The target is DNA polymerase III subunit chi from Rhodospirillales: MSEIGFYHLTRTGLAAALPALLGRTLAAGEKAVVVCADANQMAALDDTLWQADWLPHGTAQTPHPEWQPVYLTMTTENPAGARFLFRLGGAEAPEEGFARVFDLFDGNSEAETLAARQRWRAAKEAGHSLTYWKQEDNGWVKAG

The starting design is an 83-residue helical minibinder: SYLKARAIKLLSEIIELLERDDPADYKRIRELIKELIEVFKDPEFSKLISEQQISTLEEFANDPNADPEEIAAVIANLYGRVA

The predicted pose of the binder on its target:
């Protein structure tokens, strides 16, 4: 059983929200696997994390991916033994083995929102602990 | 280019020392980071390597107590972008 947070993006895109959540993850002494929905999203985030307050991270092309506190992938590998999973844009990533899951979806996309609701229902039926977060100007507010 | 090849060689050498996980190598690692900084200051790298990234490397090079895990993450990340 995992703690799963659903993060409803409404004010900013993923490029602004993800570095902040990852920064808090690293400040807490935790590591993260970030499962991207597609190669274009992964490449864009690789650039974003390189530029925005520079967060050390790796991909399958990085030597020693087990050294990276943040690992970007489109698969389920977890080279550093990270305890936190970030699931982006409906990417299929099972929550098994993670203490916390961050399910980030585009609230301005009806398709992503409906798909996220389906994931939420399935996770609730499976007995996971769920939290719903709404994006506000100053961060995230629990809404369910 | 010559500077790209030199940066890759420096990064590779630092990675090899970090793989050994031996505190006796930490002074050598800091010396290699100083050499790497000088390579990255060349205008050839101005679009790839930011001033913030150079500043982070300078902090590592000048702090004998810098966390080797943090250095390792940064150096391996740099290798992936440069190579």
């Amino acid at each position: 059983m995992s703690e799963i947070g659903f993060y409803h993006l409404t004010r900013t895109g993923l490029a602004a929200a993800l570095p902040a959540l990852l920064g808090r993850t690293l400040a807490a002494g935790e590591k993260a696997v970030v499962v991207c929905a597609d190669a274009n999203q992964m490449a864009a985030l690789d650039d974003t994390l390189w530029q925005a307050d520079w967060l050390p991270h790796g991909t399958a092309q990085t030597p020693h991916p087990e050294w990276q506190p943040v690992y970007l992938t489109m698969t389920t590998e977890n080279p550093a033994g990270a305890r936190f999973l970030f699931r982006l844009g409906g990417a299929e990533a099972p929550e098994e083995g993670f203490a916390r899951v961050f399910d980030l979806f585009d609230g301005n996309s009806e398709a992503e929102t409906l798909a996220a609701r389906q994931r939420w229902r399935a996770a609730k039926e499976a007995g996971h602990s769920l939290t719903y977060w709404k994006q506000e100007d100053n961060g995230w507010v629990k809404a369910g | 280019s010559y500077l790209k090849a030199r940066a890759i060689k420096l990064l590779s050498e630092i990675i090899e020392l970090l793989e050994r996980d031996d505190p006796a190598d930490y002074k050598r690692i800091r010396e290699l980071i100083k050499e790497l900084i000088e390579v990255f200051k060349d205008p050839e790298f101005s679009k790839l390597i930011s001033e913030q990234q150079i500043s982070t490397l300078e902090e590592f090079a000048n702090d004998p107590n810098a966390d080797p895990e943090e250095i390792a993450a940064v150096i391996a990340n740099l290798y992936g972008r440069v190579a």

The site on the target combines exposed tryptophans (Trp50, Trp54, Trp67), acidic residues (Asp46, Asp47, Asp53) and loop residues running from Pro56 to Pro69. Structures and outcomes here are all computed, with each effect judged from a predicted interface and nothing measured at the bench. Mutations are always in the binder, and each variant is built from and compared with the current lead, initially the starting design.

## Variant 1: N77V

Binder Asn77, in helix 5, rests on target Trp50 and hydrogen-bonds to Trp54 and the His57 backbone. What does N77V do?

Result: Predicted affinity is lower. Valine still touches target Trp50, but its side chain cannot form either hydrogen bond, which probably explains the loss. Binder Ile49 also leaves target Trp50, and binder Leu78 leaves Trp54.

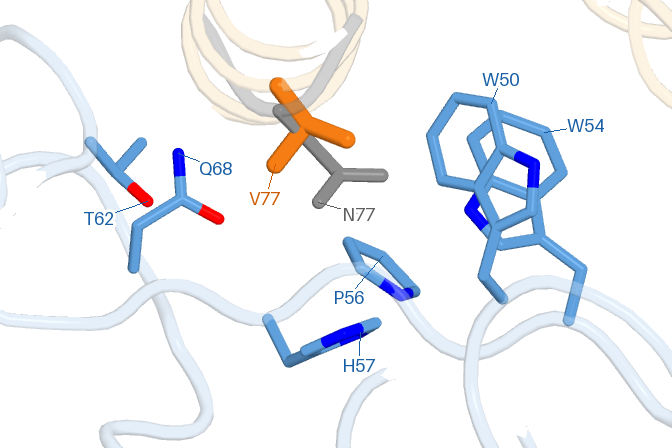
N77V, with the old side chain gray, the new one orange, and target residues including Trp50, Trp54 and His57 blue. Dashes in these pictures mark polar contacts in a single prediction; the text counts only contacts that most of the models share.

## Variant 2: G80S

Binder Gly80, in helix 5, only grazes target Pro63. How does G80S compare?

Result: It is expected to enhance affinity and becomes the current lead. Serine settles against target Thr62, and binder Asn77 gains packing against target His57. The small side chain seems to fill space that glycine leaves empty, and it may also steady the helix.

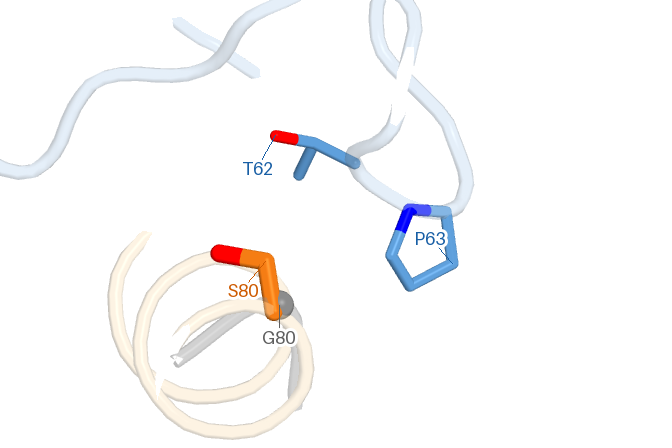
G80S beside target Thr62 and Pro63.

## Variant 3: Q52K/A72M

Binder Gln52 (helix 4) touches target Asp53, while binder Ala72 (helix 5) touches target Trp67. What follows from Q52K/A72M?

Result: The pair is predicted to destabilize the complex. Lysine meets target Trp54 instead of Asp53, and methionine spans His64 and Trp67. Binder Glu69 and Ala73 gain contacts, but binder Ile15, Leu18 and Glu19 all lose target Trp67. Methionine may crowd helix 1 away, though neither mutation is tested alone.

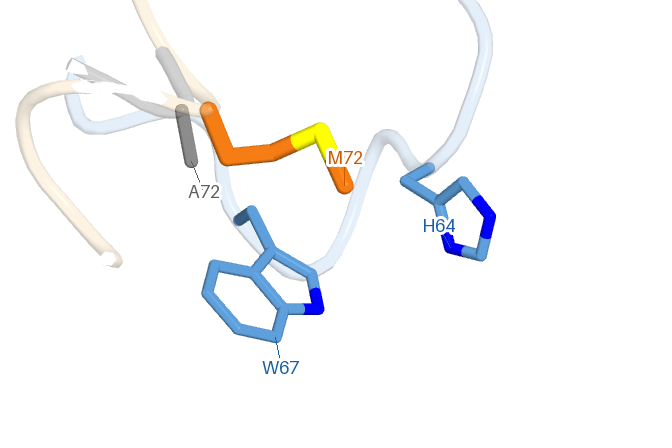
A72M beside target His64 and Trp67.

## Variant 4: Q53Y/L78N

Binder Gln53 (helix 4) and Leu78 (helix 5) both lie against target Trp50, and the glutamine also hydrogen-bonds to its backbone. How does Q53Y/L78N fare?

Result: By the model, it is far less likely to bind. No reliable arrangement of the complex emerges, so there are no contacts to explain why. Replacing a hydrophobic, helix-favoring leucine with asparagine is one plausible cost, and tyrosine's bulk is another.

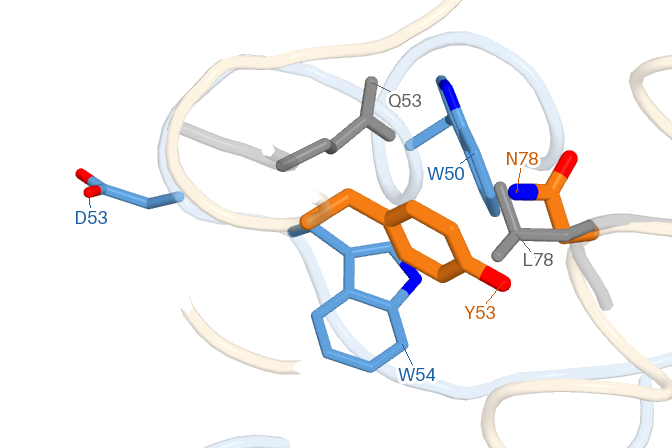
Q53Y/L78N with target Trp50, Asp53 and Trp54.

## Variant 5: A73N

Binder Ala73, in helix 5, makes a backbone hydrogen bond to target Gln68. What happens with A73N?

Result: Predicted affinity is much lower. The backbone bond survives, but binder Ile49 loses target Trp50, binder Asn77 stops packing against target His57, and binder Arg81 loses its bond to the target Asp46 backbone. These scattered losses suggest that the larger side chain shifts how the binder sits.

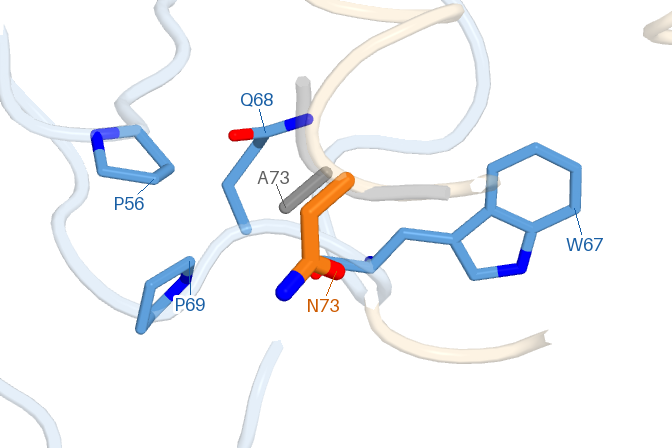
A73N among target Pro56, Trp67, Gln68 and Pro69.

## Variant 6: A73E

What if A73E places a negative charge at that same position, where the binder backbone bonds to target Gln68?

Result: It is expected to reduce affinity sharply, and the binder cannot be placed with confidence. Glutamate may be too long for the space and costly to shield from water.

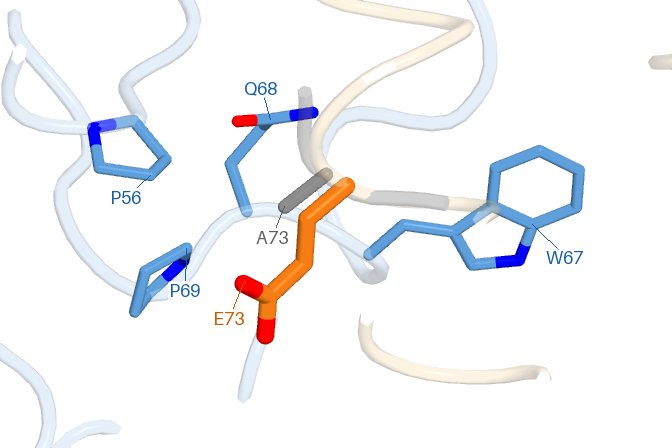
A73E with target Pro56, Trp67, Gln68 and Pro69.

## Variant 7: A73H

How does the binder respond when A73H swaps this alanine, beside target Gln68, for a polar ring?

Result: The mutation is predicted to destabilize the complex severely, and the binding geometry becomes uncertain. With an amide, an acid and a ring all disfavored, size is the likely common problem.

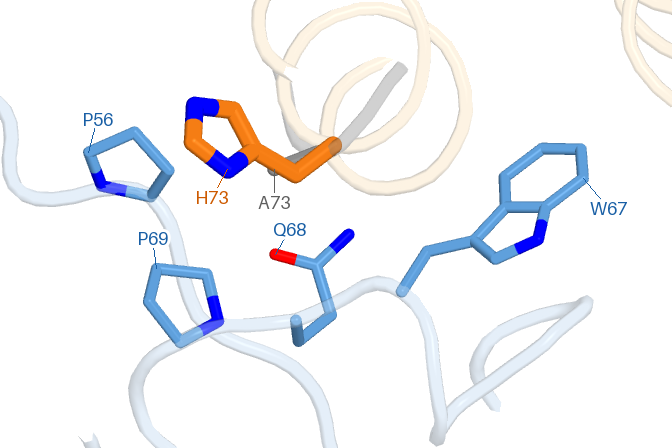
A73H near target Pro56, Trp67, Gln68 and Pro69.

## Variant 8: T56R/N77F

In the current lead, binder Thr56 (helix 4) has no consistent partner. Binder Asn77 touches target Trp50 and His57 and bonds to the His57 backbone. What does T56R/N77F do?

Result: Predicted affinity is far lower. Arginine reaches target Trp54 and phenylalanine keeps the packing, but the bond to His57 disappears, as does binder Arg81's bond to the target Asp46 backbone. As with N77V, packing seems unable to replace the amide's hydrogen bonding, although T56R may contribute.

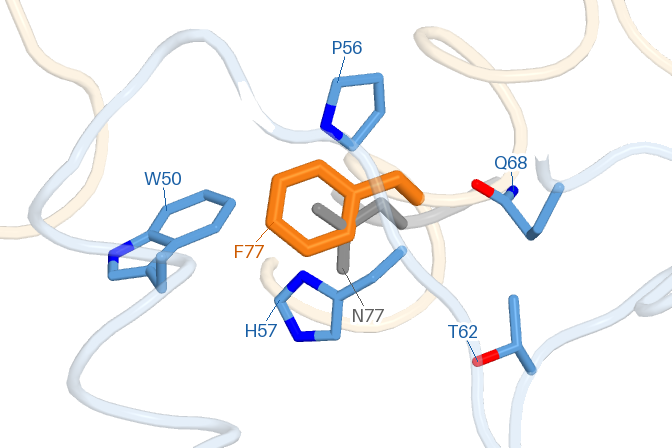
N77F with target residues including Trp50 and His57.

## Variant 9: E19F/Q53L

Binder Glu19 (helix 1) lies against target His64 and Trp67 and hydrogen-bonds to His64. Binder Gln53 touches target Trp50 and bonds to its backbone. What comes of making both hydrophobic with E19F/Q53L?

Result: The variant is much less likely to bind, by the model. Both new residues retain the packing, and leucine adds target Trp54, but both hydrogen bonds vanish. Binder Ile49 loses target Trp50, and binder Arg81 its bond to the Asp46 backbone. The missing polar contacts may be responsible, but the two mutations cannot be separated here.

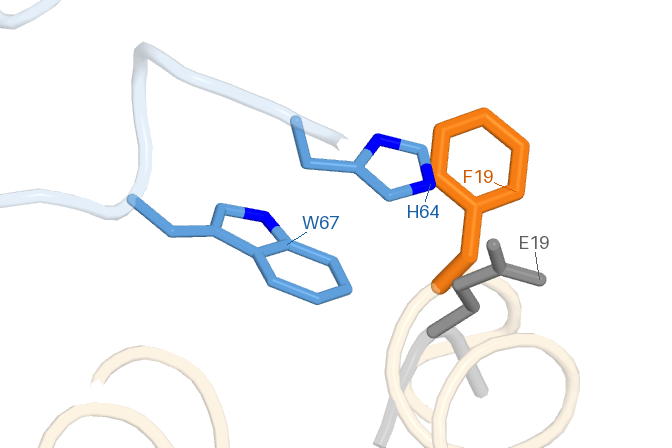
E19F beside target His64 and Trp67.

## Variant 10: I15E

Binder Ile15, in helix 1, leans on target Trp67. What is the effect of I15E?

Result: It is expected to reduce affinity greatly, and no trustworthy complex is predicted. A carboxylate is probably a poor substitute for a hydrocarbon against the indole ring, and it could also disturb packing within the binder.

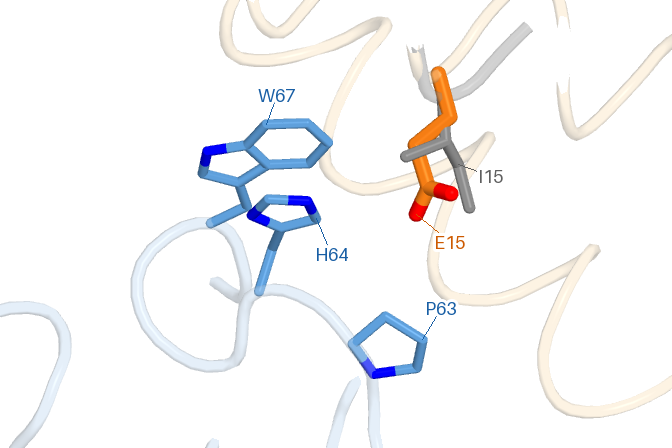
I15E with target Pro63, His64 and Trp67.

## Variant 11: S50Y/Q53F

Binder Ser50, in a loop, makes no lasting target contact, while binder Gln53 meets target Trp50 through packing and a hydrogen bond. How does S50Y/Q53F compare?

Result: The pair is predicted to destabilize the complex markedly. Tyrosine reaches target Gln51 and phenylalanine covers Trp50 and Trp54, but the bond to the Trp50 backbone goes. Binder Ile49, Asn77 and Arg81 also lose contacts. The extra aromatic surface apparently does not make up for these losses.

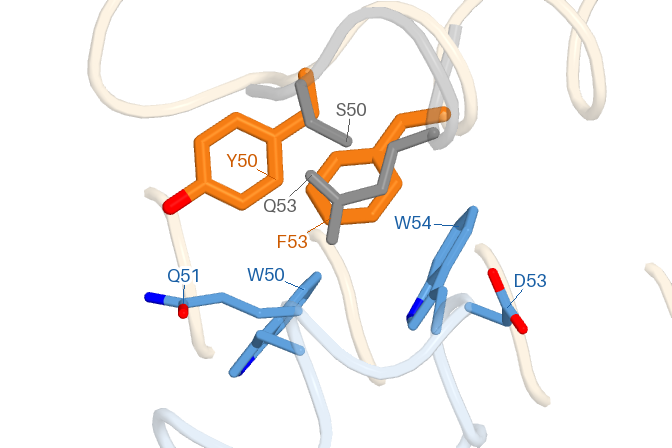
S50Y/Q53F with target Trp50, Gln51, Asp53 and Trp54.

## Variant 12: E16K/Q53H

Binder Glu16 (helix 1) has no regular target partner, and binder Gln53 rests on target Trp50 and bonds to its backbone. What does E16K/Q53H do?

Result: Predicted affinity is much higher, and this becomes the current lead, retaining G80S. Histidine keeps the backbone bond while touching both target Trp50 and Trp54. Binder Ala73 gains target Pro69 and binder Asn77 adds a bond to target His57, though binder Ala76 leaves Trp67. A ring that can also hydrogen-bond plausibly suits this spot. Lysine makes no steady target contact, but a contribution from its charge cannot be excluded.

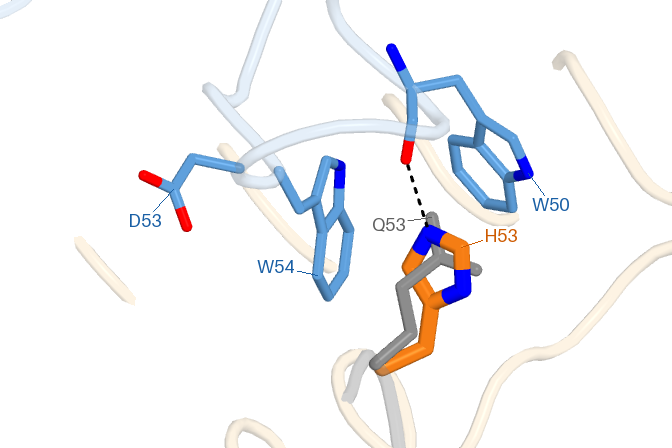
Q53H beside target Trp50, Asp53 and Trp54.

## Variant 13: A72G

The methyl group of binder Ala72 sits by target Trp67. What happens when A72G removes it?

Result: Predicted affinity is about the same, and the current lead stays. Glycine only brushes target Trp67 and Gln68, so the methyl contact appears dispensable.

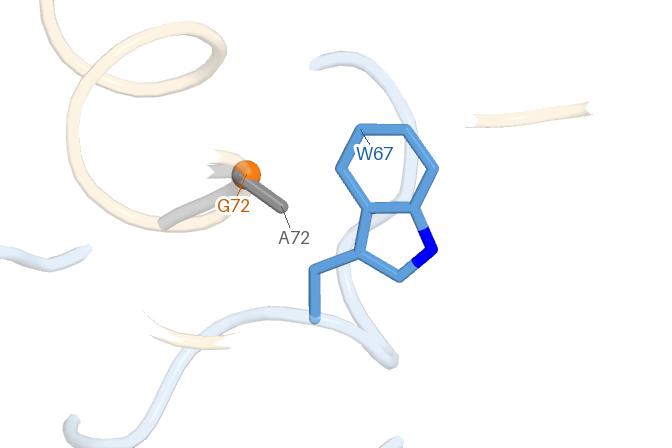
A72G beside target Trp67.

## Variant 14: L18W/Q52H

Binder Leu18 (helix 1) touches target Trp67, and binder Gln52 now both touches and hydrogen-bonds to target Asp53. How does L18W/Q52H fare?

Result: It is expected to reduce affinity substantially. Tryptophan keeps target Trp67, and histidine bonds to the Asp53 backbone. Binder Leu57 and Ala76 gain contacts, but binder Ala73 and Val74 lose target Pro69 and Pro56, and binder Asn77 loses a bond to target His57. Either new ring might be nudging helix 5 out of position.

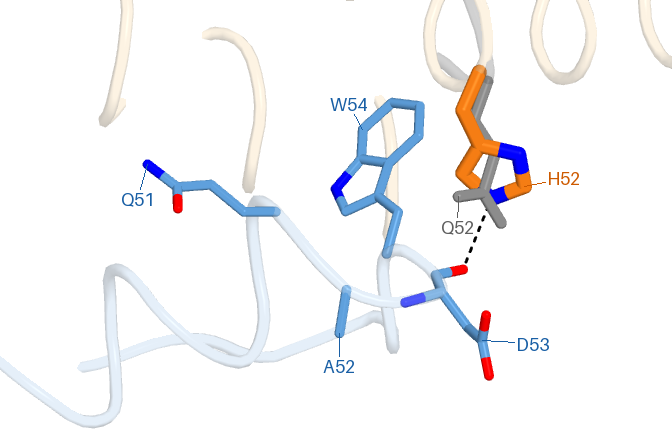
Q52H with target Gln51, Ala52, Asp53 and Trp54.

## Variant 15: A73N/A76L

In helix 5, binder Ala73 bonds to target Gln68 and touches Pro69, while binder Ala76 touches target Pro63. What follows from A73N/A76L?

Result: By the model, binding is far less likely. Leucine spreads over target Pro63, Trp67 and Gln68, and asparagine keeps Pro69 but loses the Gln68 bond. Binder Ile15 and Ser80 lose target Trp67 and Thr62. A73N alone is already strongly disfavored in an earlier lead, so leucine's own effect is unclear.

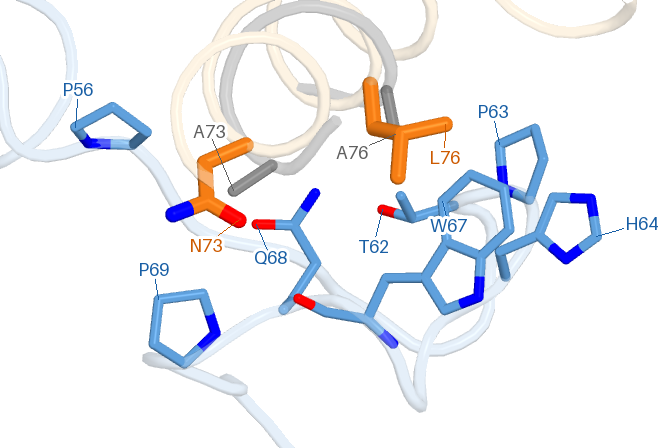
A73N/A76L with target residues including Pro63, Trp67, Gln68 and Pro69.

## Variant 16: E19L/L78P

Binder Glu19 engages target His64 and Trp67, and binder Leu78 rests on target Trp50 and Trp54. What does E19L/L78P do?

Result: It is predicted to destabilize the complex greatly, leaving no dependable placement to inspect. Proline lacks the backbone NH that a helix needs and probably distorts helix 5, though its effect is not isolated.

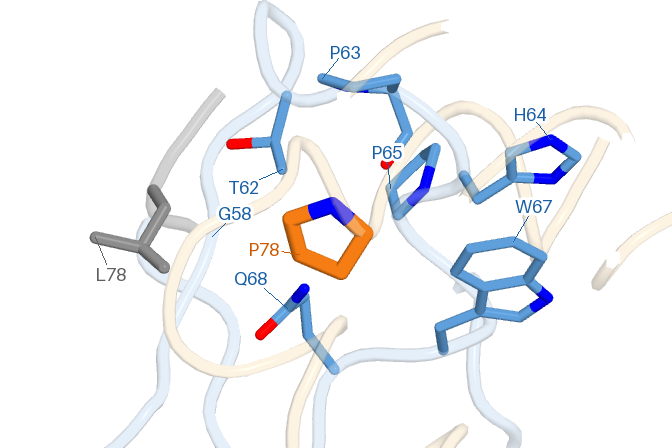
L78P, laid onto the earlier design's pose, with target residues including Thr62, Pro63 and Trp67.

## Variant 17: E19A

Binder Glu19 hydrogen-bonds to target His64 and lies against both His64 and Trp67. What is the effect of E19A?

Result: Predicted affinity is essentially unchanged, and the mutation is not carried forward. Alanine keeps only target Trp67, so the His64 bond seems to matter little. This points toward Q53L and L78P in the earlier pairs, although larger hydrophobic residues at binder position 19 could carry their own cost.

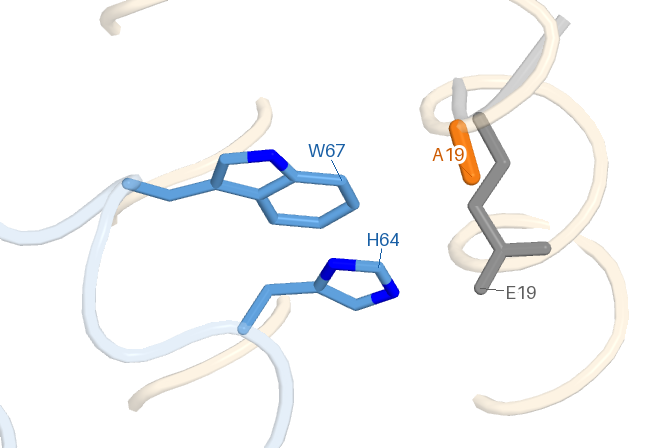
E19A beside target His64 and Trp67.

## Variant 18: A76N/N77Y

Binder Ala76 touches target Pro63. Binder Asn77 nestles against target Trp50 and His57 and hydrogen-bonds to Trp54 and His57. How does A76N/N77Y compare?

Result: Predicted affinity is far lower, and no clear binding mode emerges. Tyrosine probably cannot reproduce the compact amide's hydrogen bonds, consistent with the other replacements of binder Asn77, but A76N may share the responsibility.

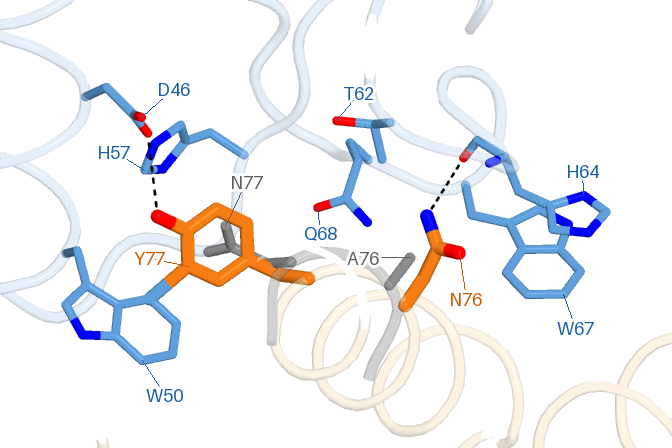
A76N/N77Y with target residues including Trp50, His57 and Trp67.

## What the predictions favor

The best design overall carries E16K/Q53H/G80S and has much higher predicted affinity than the start: SYLKARAIKLLSEIIKLLERDDPADYKRIRELIKELIEVFKDPEFSKLISEQHISTLEEFANDPNADPEEIAAVIANLYSRVA

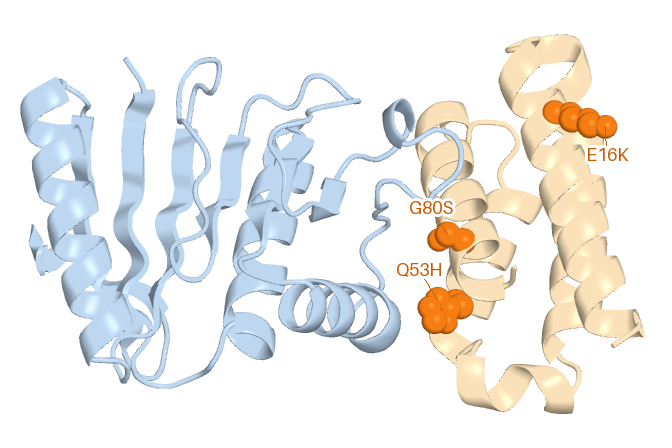
The final complex, with the target pale blue, the binder pale orange and the side chains that differ from the start as orange spheres.

Binder helix 5 carries much of the modelled interface. There the predictions favor a small Ala73 beside target Gln68 and Pro69, an Asn77 amide bonding to target Trp54 and His57, and Ser80 against target Thr62. Binder Val74 and Leu78 supply hydrophobic packing, and binder Arg81 forms salt bridges with target Asp46 and Asp47, though none of these three is tested alone.

Elsewhere, they favor hydrophobic binder Ile15 against target Trp67, where binder Leu18 also rests. At target Trp50 and Trp54 they favor a side chain that both packs and hydrogen-bonds, as binder His53 does in the design that also carries Lys16. Binder positions 19 and 72 each tolerate a smaller residue.

The predictions argue against enlarging binder Ala73, placing an acid at position 15 or giving up the Asn77 amide. Less directly, the paired mutations caution against purely hydrophobic residues at position 53 and polar or helix-breaking ones at 78. Added bulk that gains a local contact often comes with contacts lost elsewhere.